# Nanobody edits against molybdopterin converting factor subunit 1

The target is molybdopterin converting factor subunit 1 from an Oligoflexia bacterium, possibly a single domain of it: MTQILKSIEVKYFAILREQANLSEERVEVAADCRTYGELYALLKEKHSFTLPLKMIQVAVDDRFASLDHEIRESARVVFIPPVAGG

The starting binder is a 126-residue nanobody: QVQLQESGGGLVQAGGSLRLSCAASGGISSFFLMAWFRQAPGKAREFAAGINIELGATDYEDSVKGRFTISRDNAKNTMYLQMNSLKPEDTAVYYCAAVRDYGGLGPNYEEEYNYWGKGTQVTVSS

The predicted pose of the binder on its target:
């Protein structure tokens, strides 16, 4: 039987959107990518994000969440970097 | 000059509800985060609820989760705090706070916020 990967929707904000050159994408993650922090590490490599994990907050399904939380199937994920107003 | 003005505080019986409003004279759409902090008598000011203005993402202190709901209405330049199932321990001065330049600390850190209202008293009697 084919193992089902988790399918999630990731939205990019501020500098992350600029570096990814897209505002959102659907990502399928394998079982060994367990947390939103590990997801960020994968996407950081894919898109060459410059910000380290310690500077990133995450929102999941319209709620701020811990990067250590386990990824939920069909989650809507937004990685939130620091933002300068001007 | 942006000013934050709270309203909607008052005296309410335990189990009751209040809705706080925070109006921003220059509008709220330019803020990254807005939040409610509260200070009970003899205690330090503590985070109650926060919201990212563009995304609508929220955060709540554990003691209010499920009872309080933060929201915003950009057209009315106002952030709200709906407080349900109020308890005597919710008695406090409630402050509206906001920031444009987000430093990455998180919505629950008082140090993140640069703009503050003068507070509105909420008193919950038993």

Numbering is sequential along each chain and follows no antibody scheme. All structures, and all judgments of whether binding rises, falls or holds, are computed rather than measured.

The target site comprises strand residues K11, Q57, A59, V78 and I80 and loop residues F13, D62, R63, F64 and P81 through G85. The binder's CDR1 and CDR2 lie against target F13, F64 and I80, while CDR3 reaches target Q57, F64 and the C-terminal tail. Edits are all in the binder, and each mutant is made from and compared with the running best, initially the starting design.

Mutant 1. N52W/Y102S is predicted to weaken binding greatly. Before the edits, N52 in CDR2 rests on target F64, while Y102 in CDR3 packs against target P81 and forms a backbone hydrogen bond with target V83. The mutant has no reliable pose. Tryptophan may crowd one contact and serine leave a gap at the other, but their effects cannot be separated.

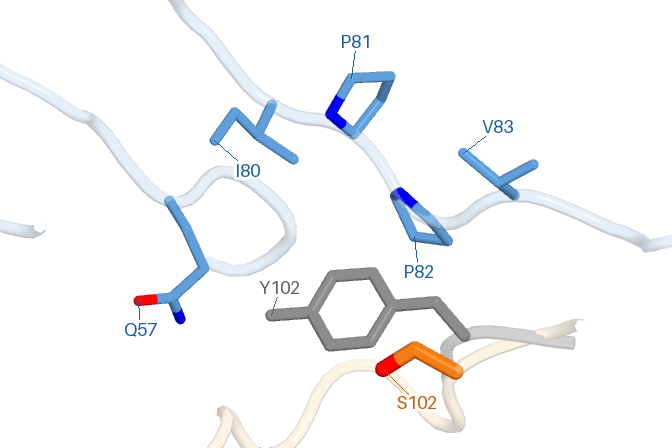
Y102S overlaid on the earlier pose, with the old side chain gray, the new one orange and target Q57, I80 and P81 to V83 blue. The close-ups each come from a single predicted structure, whose polar contacts are dashed; the text follows the consensus of the predictions, so the two can differ.

Mutant 2. D101R is much less likely to bind, by the model. D101 in CDR3 touches target A84 and hydrogen-bonds to the backbone of target G85. With arginine, the binder cannot be placed confidently. A long, positive side chain may be a poor match for a spot where a short carboxylate meets the backbone.

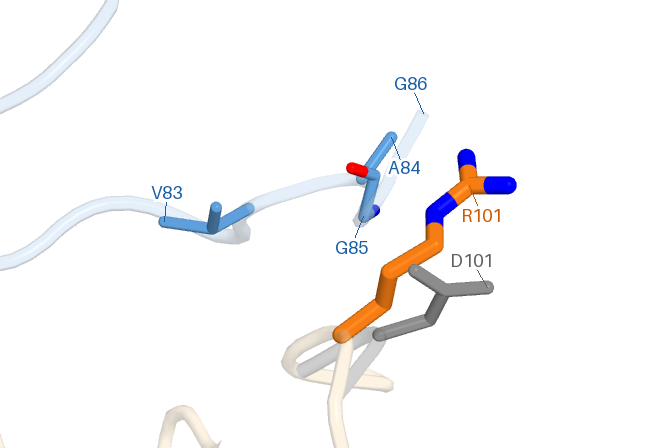
D101R overlaid on the earlier pose, beside target V83 to G86.

Mutant 3. For L55Y/R100N, the predicted effect is strongly negative. L55 in CDR2 sits against target F13 and I80, whereas R100 in CDR3 only grazes target V83 and G85. No dependable pose emerges. The larger, partly polar tyrosine may fit this hydrophobic patch badly, although the loss of arginine could also contribute.

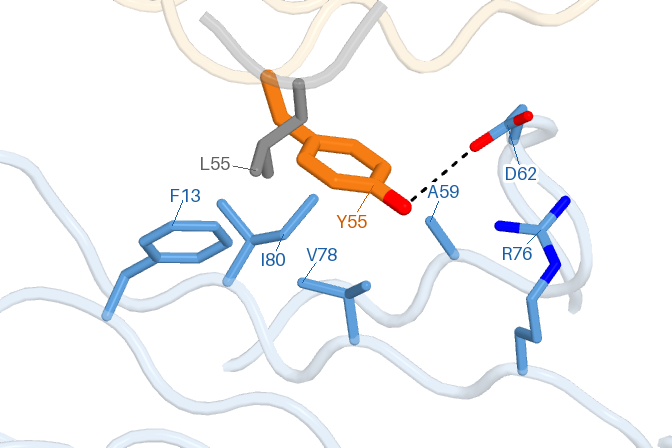
L55Y among target residues including F13, V78 and I80.

Mutant 4. D59K leaves predicted binding about the same. Both aspartate and lysine at this CDR2 position lie against target F64, so the contact appears indifferent to the sign of the charge. The edit is not kept.

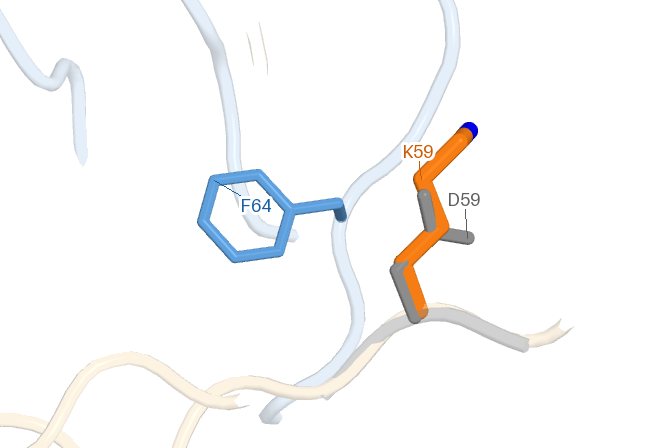
D59K beside target F64.

Mutant 5. D101W/E112L is predicted to weaken binding sharply. Tryptophan replaces the aspartate that holds the target's tail, while E112 in CDR3 has no steady target contact to lose. The resulting pose is uncertain. As with arginine, bulk at 101 is a plausible cause, but an effect of E112L on the loop cannot be excluded.

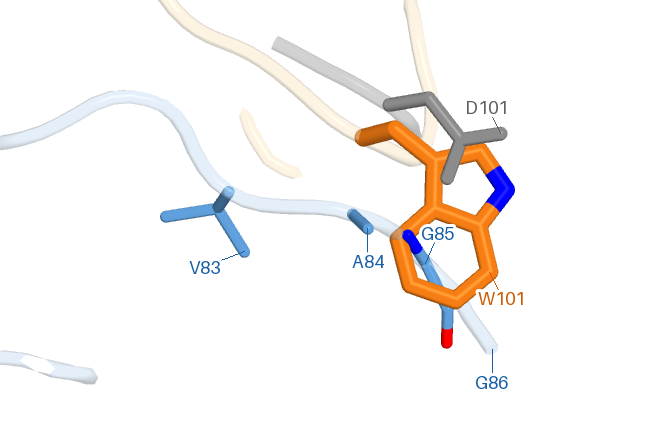
D101W overlaid on the earlier pose, beside target V83 to G86.

Mutant 6. R100D is less likely to bind, by the model. Where arginine only brushes the tail, aspartate packs against target G85 and forms a backbone hydrogen bond with it. Binder Y102 also gains contact with target Q57. These added contacts do not explain the decline; placing a second negative charge next to binder D101 may carry a cost.

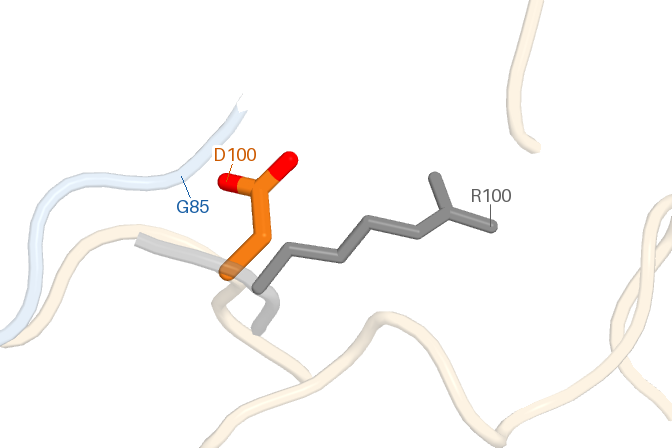
R100D beside target G85.

Mutant 7. The predicted effect of G104P is large and negative. The backbone of G104 in CDR3 hydrogen-bonds to target Q57, and the proline mutant yields no trustworthy pose. Proline has no amide hydrogen and permits few backbone angles, so it probably disrupts a loop shape that glycine allows.

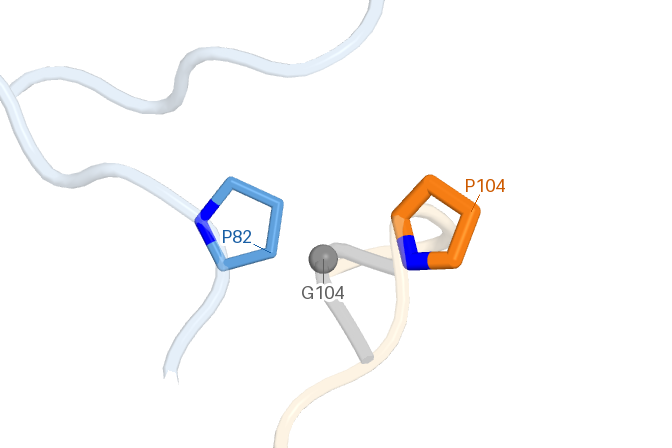
G104P near target P82.

Mutant 8. N52I is predicted to strengthen binding greatly. Asparagine touches target F64, whereas isoleucine spans both F64 and I80. A branched hydrocarbon probably suits these two nonpolar side chains better than an amide does. The gain comes even though binder L33 and A57 lose contact with target F64, and binder L55 with target I80. This mutant becomes the running best.

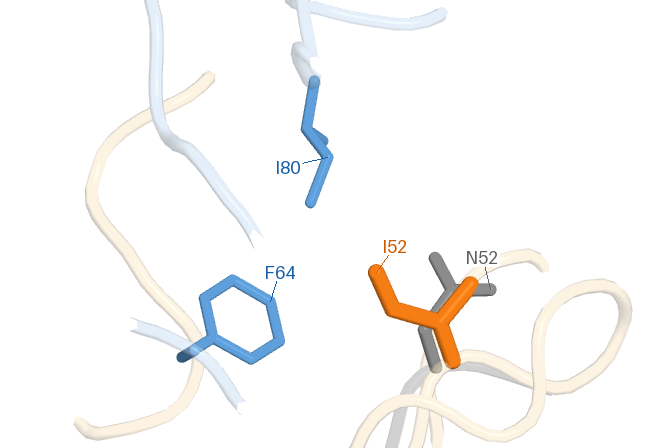
N52I with target F64 and I80.

Mutant 9. For A57V/D59K, the predicted effect is positive. In CDR2, binder A57 touches only target D62, but valine reaches target A59, D62, R63 and F64. Binder K59 stays on target F64, as aspartate did. Across the interface, binder Y102 and the backbone of L105 gain hydrogen bonds to target Q57. Since D59K alone was neutral earlier, valine's fuller packing is the likelier cause, though A57V is not tested alone. Both edits join N52I in the running best.

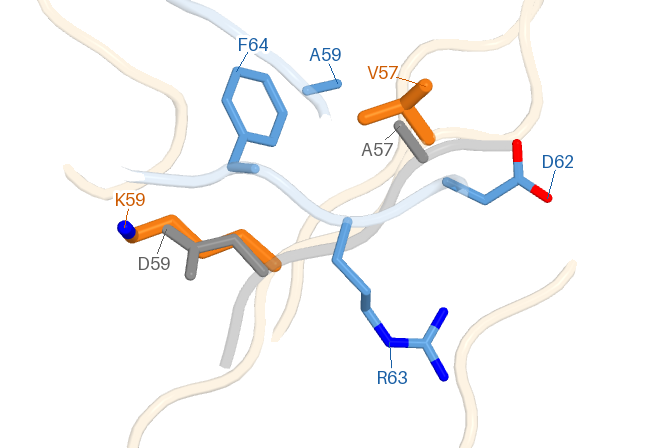
A57V/D59K with target A59, D62, R63 and F64.

Mutant 10. Y102T makes the binder far less likely to bind, by the model. Threonine retains the backbone hydrogen bond to target V83 but loses tyrosine's packing on target I80 and its hydrogen bond to target Q57. The bond from binder L105 to Q57 also disappears. Threonine has a hydroxyl, but apparently lacks the ring's reach and surface.

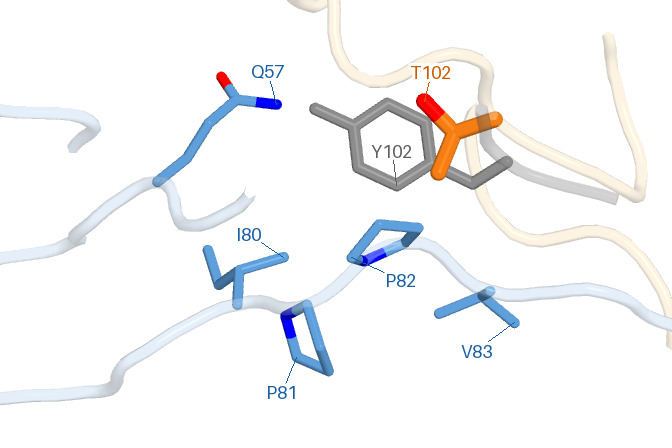
Y102T with target Q57, I80 and P81 to V83.

Mutant 11. K59F/Y102I is predicted to weaken binding severely. The edits put a ring beside target F64 and remove the tyrosine that links target Q57 and I80. The complex no longer settles into a convincing pose. Losing tyrosine could suffice, given the threonine result, but K59F may share the blame.

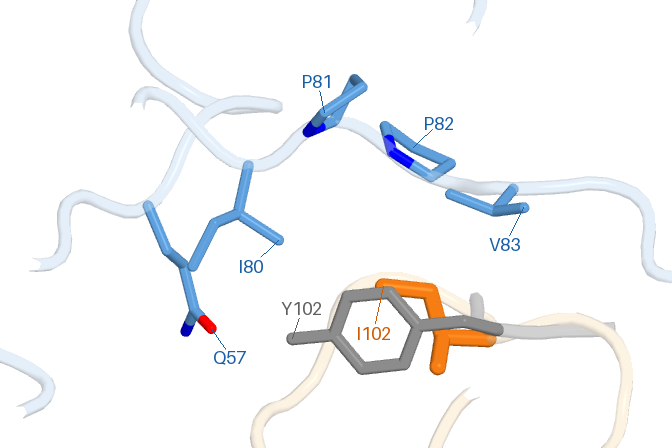
Y102I overlaid on the earlier pose, with target Q57, I80 and P81 to V83.

Mutant 12. T58D/K59Y has a strongly negative predicted effect. T58 in CDR2 makes backbone hydrogen bonds with target D62 and F64 and also hydrogen-bonds to target R63. Aspartate preserves the backbone pairing and forms a salt bridge with R63, while Y59 remains on target F64. These local contacts do not account for the result. The distant bond between binder L105 and target Q57 is lost, which hints at a shift in the fit.

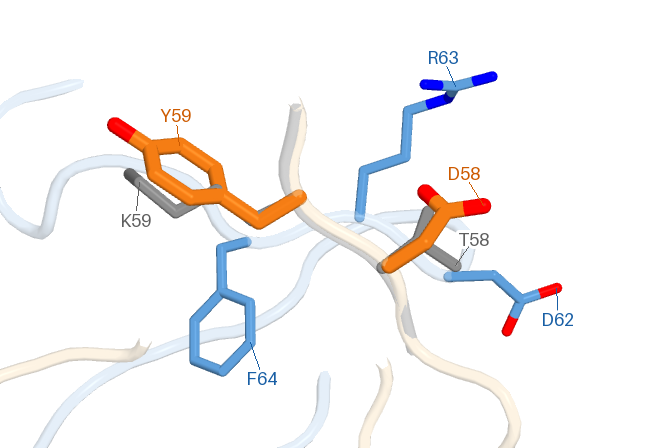
T58D/K59Y with target D62, R63 and F64.

Mutant 13. I52N, a reversion, is predicted to weaken binding greatly. Isoleucine's contacts with target F64 and I80 vanish, and asparagine makes no steady replacement. Binder L33 returns to target F64 and Y102 to target P81, but both Y102 and L105 lose their hydrogen bonds to target Q57. Packing at 52 thus appears to help position CDR3 as well.

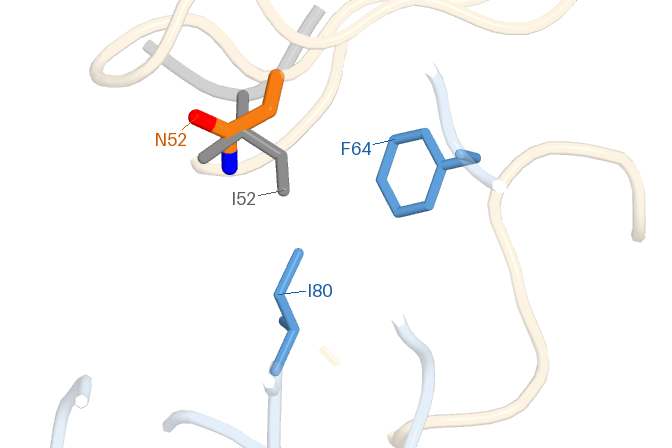
I52N with target F64 and I80.

Mutant 14. With F32Y/D101L, the predicted effect is roughly neutral. In CDR1, tyrosine keeps phenylalanine's contacts with target F13 and V83, adds I80 and hydrogen-bonds to the backbone of P81. L101 packs on target V83, giving up aspartate's hold on A84 and G85. Binder I52 gains target F13 and binder L55 gains target K11, while binder Y102 leaves target I80. Gains and losses may cancel, and neither edit is kept.

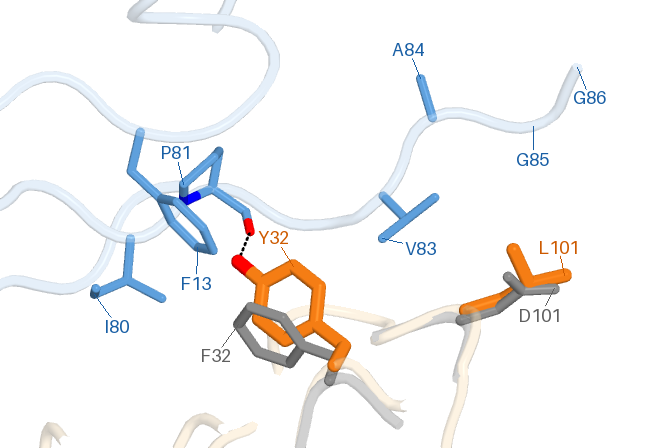
F32Y/D101L with target F13, I80, P81 and V83 to G86.

Mutant 15. T58P/Y102F is much less likely to bind, by the model. Proline loses threonine's hydrogen bonds to target D62, R63 and F64 and makes only glancing contact, consistent with its missing amide hydrogen and hydroxyl. Phenylalanine keeps the target I80 contact and V83 backbone bond, but merely rests against target Q57 without bonding to it. Either loss could be responsible.

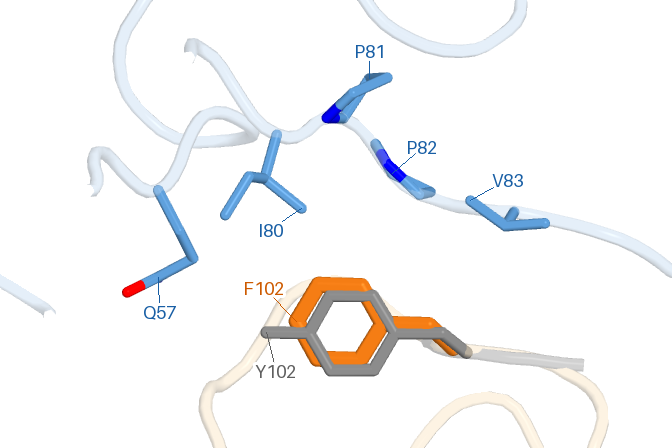
Y102F with target Q57, I80 and P81 to V83.

Mutant 16. P107N is predicted to weaken binding substantially. Asparagine at this CDR3 position still touches target F64, but binder L105 loses its backbone bond to target Q57. A new salt bridge between binder E54 and target R17 does not make up the difference. Proline probably both braces the loop and offers the aromatic ring a better nonpolar surface.

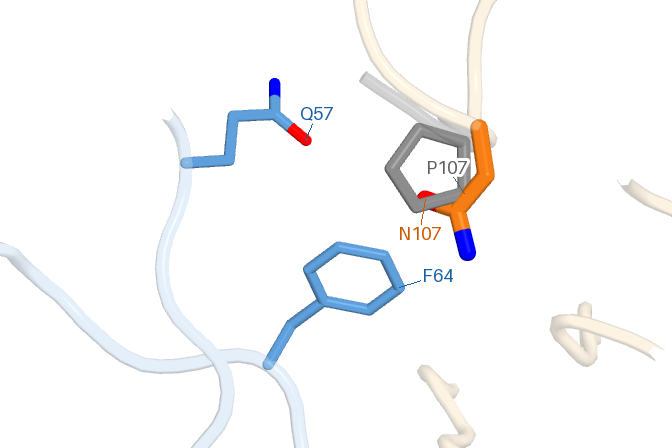
P107N with target Q57 and F64.

Mutant 17. For I52L/D101L, the predicted effect is heavily negative. L52 still contacts target F64 and I80, and L101 lies on target A84 and G85 without aspartate's hydrogen bond. Binder Y102 gains target P81, while both it and L105 lose their bonds to target Q57. The same shift follows I52N, suggesting that isoleucine's shape matters as well as its hydrophobicity. However, D101L may also be costly when F32Y is absent.

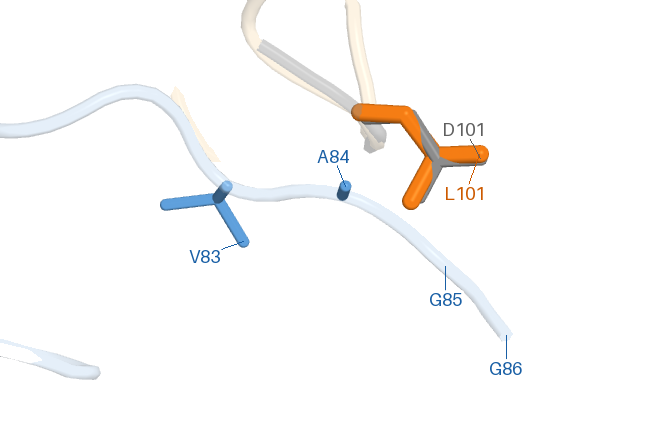
D101L beside target V83 to G86.

Mutant 18. L55V/P107D is far less likely to bind, by the model, and its placement is unresolved. Valine shortens the side chain that reaches target F13, while aspartate replaces the proline on target F64 with a charge. The P107N result makes the loss of proline a sufficient explanation, so the effect of valine remains unknown.

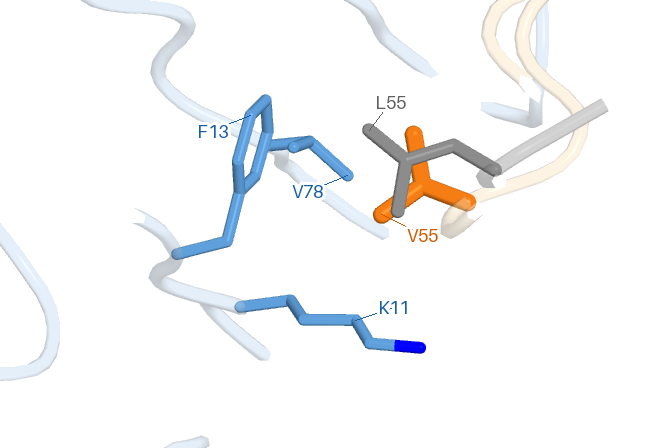
L55V with target K11, F13 and V78.

Mutant 19. L55Y is predicted to weaken binding greatly. Tyrosine keeps leucine's contact with target F13 and adds a hydrogen bond to target R17, so the contacts alone give no reason for the drop. The larger ring may fit poorly, which would also agree with the L55Y/R100N result.

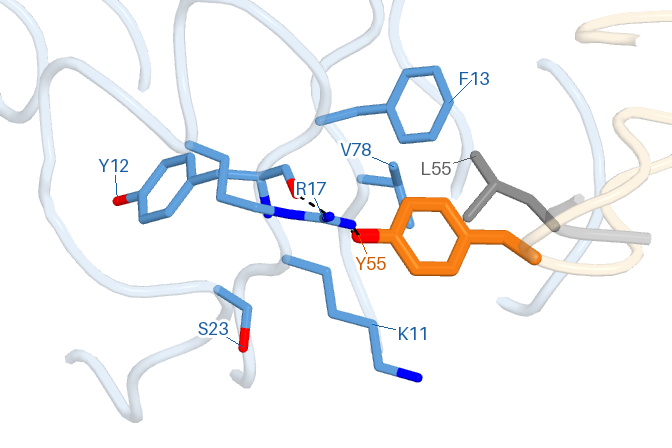
L55Y among target residues including K11, F13, R17 and V78.

The overall best is mutant 9, which carries N52I/A57V/D59K and is predicted, with a confidently modelled interface, to bind far better than the starting design: QVQLQESGGGLVQAGGSLRLSCAASGGISSFFLMAWFRQAPGKAREFAAGIIIELGVTKYEDSVKGRFTISRDNAKNTMYLQMNSLKPEDTAVYYCAAVRDYGGLGPNYEEEYNYWGKGTQVTVSS

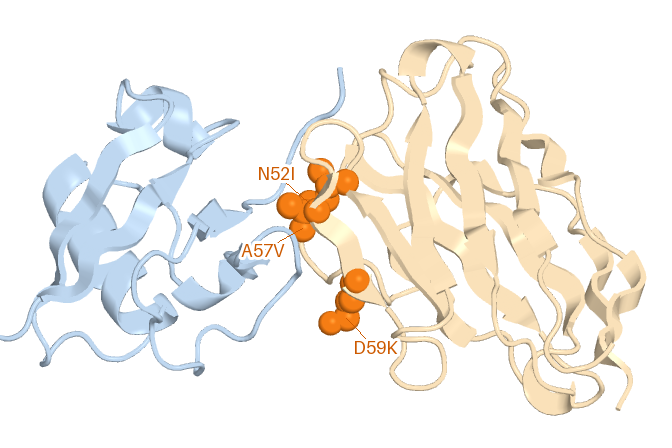
The final complex, with the target pale blue, the binder pale orange and the side chains changed by N52I/A57V/D59K as orange spheres.

The predictions favor compact, nonpolar side chains on this target's hydrophobic surface. Isoleucine at binder position 52, bridging target F64 and I80, has the clearest support. Valine at 57 probably helps by filling the space near target A59 and D62 to F64. Leucine at 55 and an aromatic residue at 32 cover target F13, and proline at 107 lies on target F64. Position 59 accepts either aspartate or lysine.

Around this packing, the predictions favor keeping the hydrogen bonds: binder T58 to target D62, R63 and F64, binder Y102 to target Q57 and V83, and the binder L105 backbone to target Q57. Glycine suits binder position 104 and arginine position 100. Aspartate at 101 holds the target's tail, with leucine tolerated only alongside F32Y.

The predictions argue against asparagine at 52, tyrosine at 55, aspartate at 100, very large residues at 101, proline at 104, and replacing Y102 or P107. An extra hydrogen bond or salt bridge is no guarantee of a predicted gain, since several mutants acquire one and still fare worse.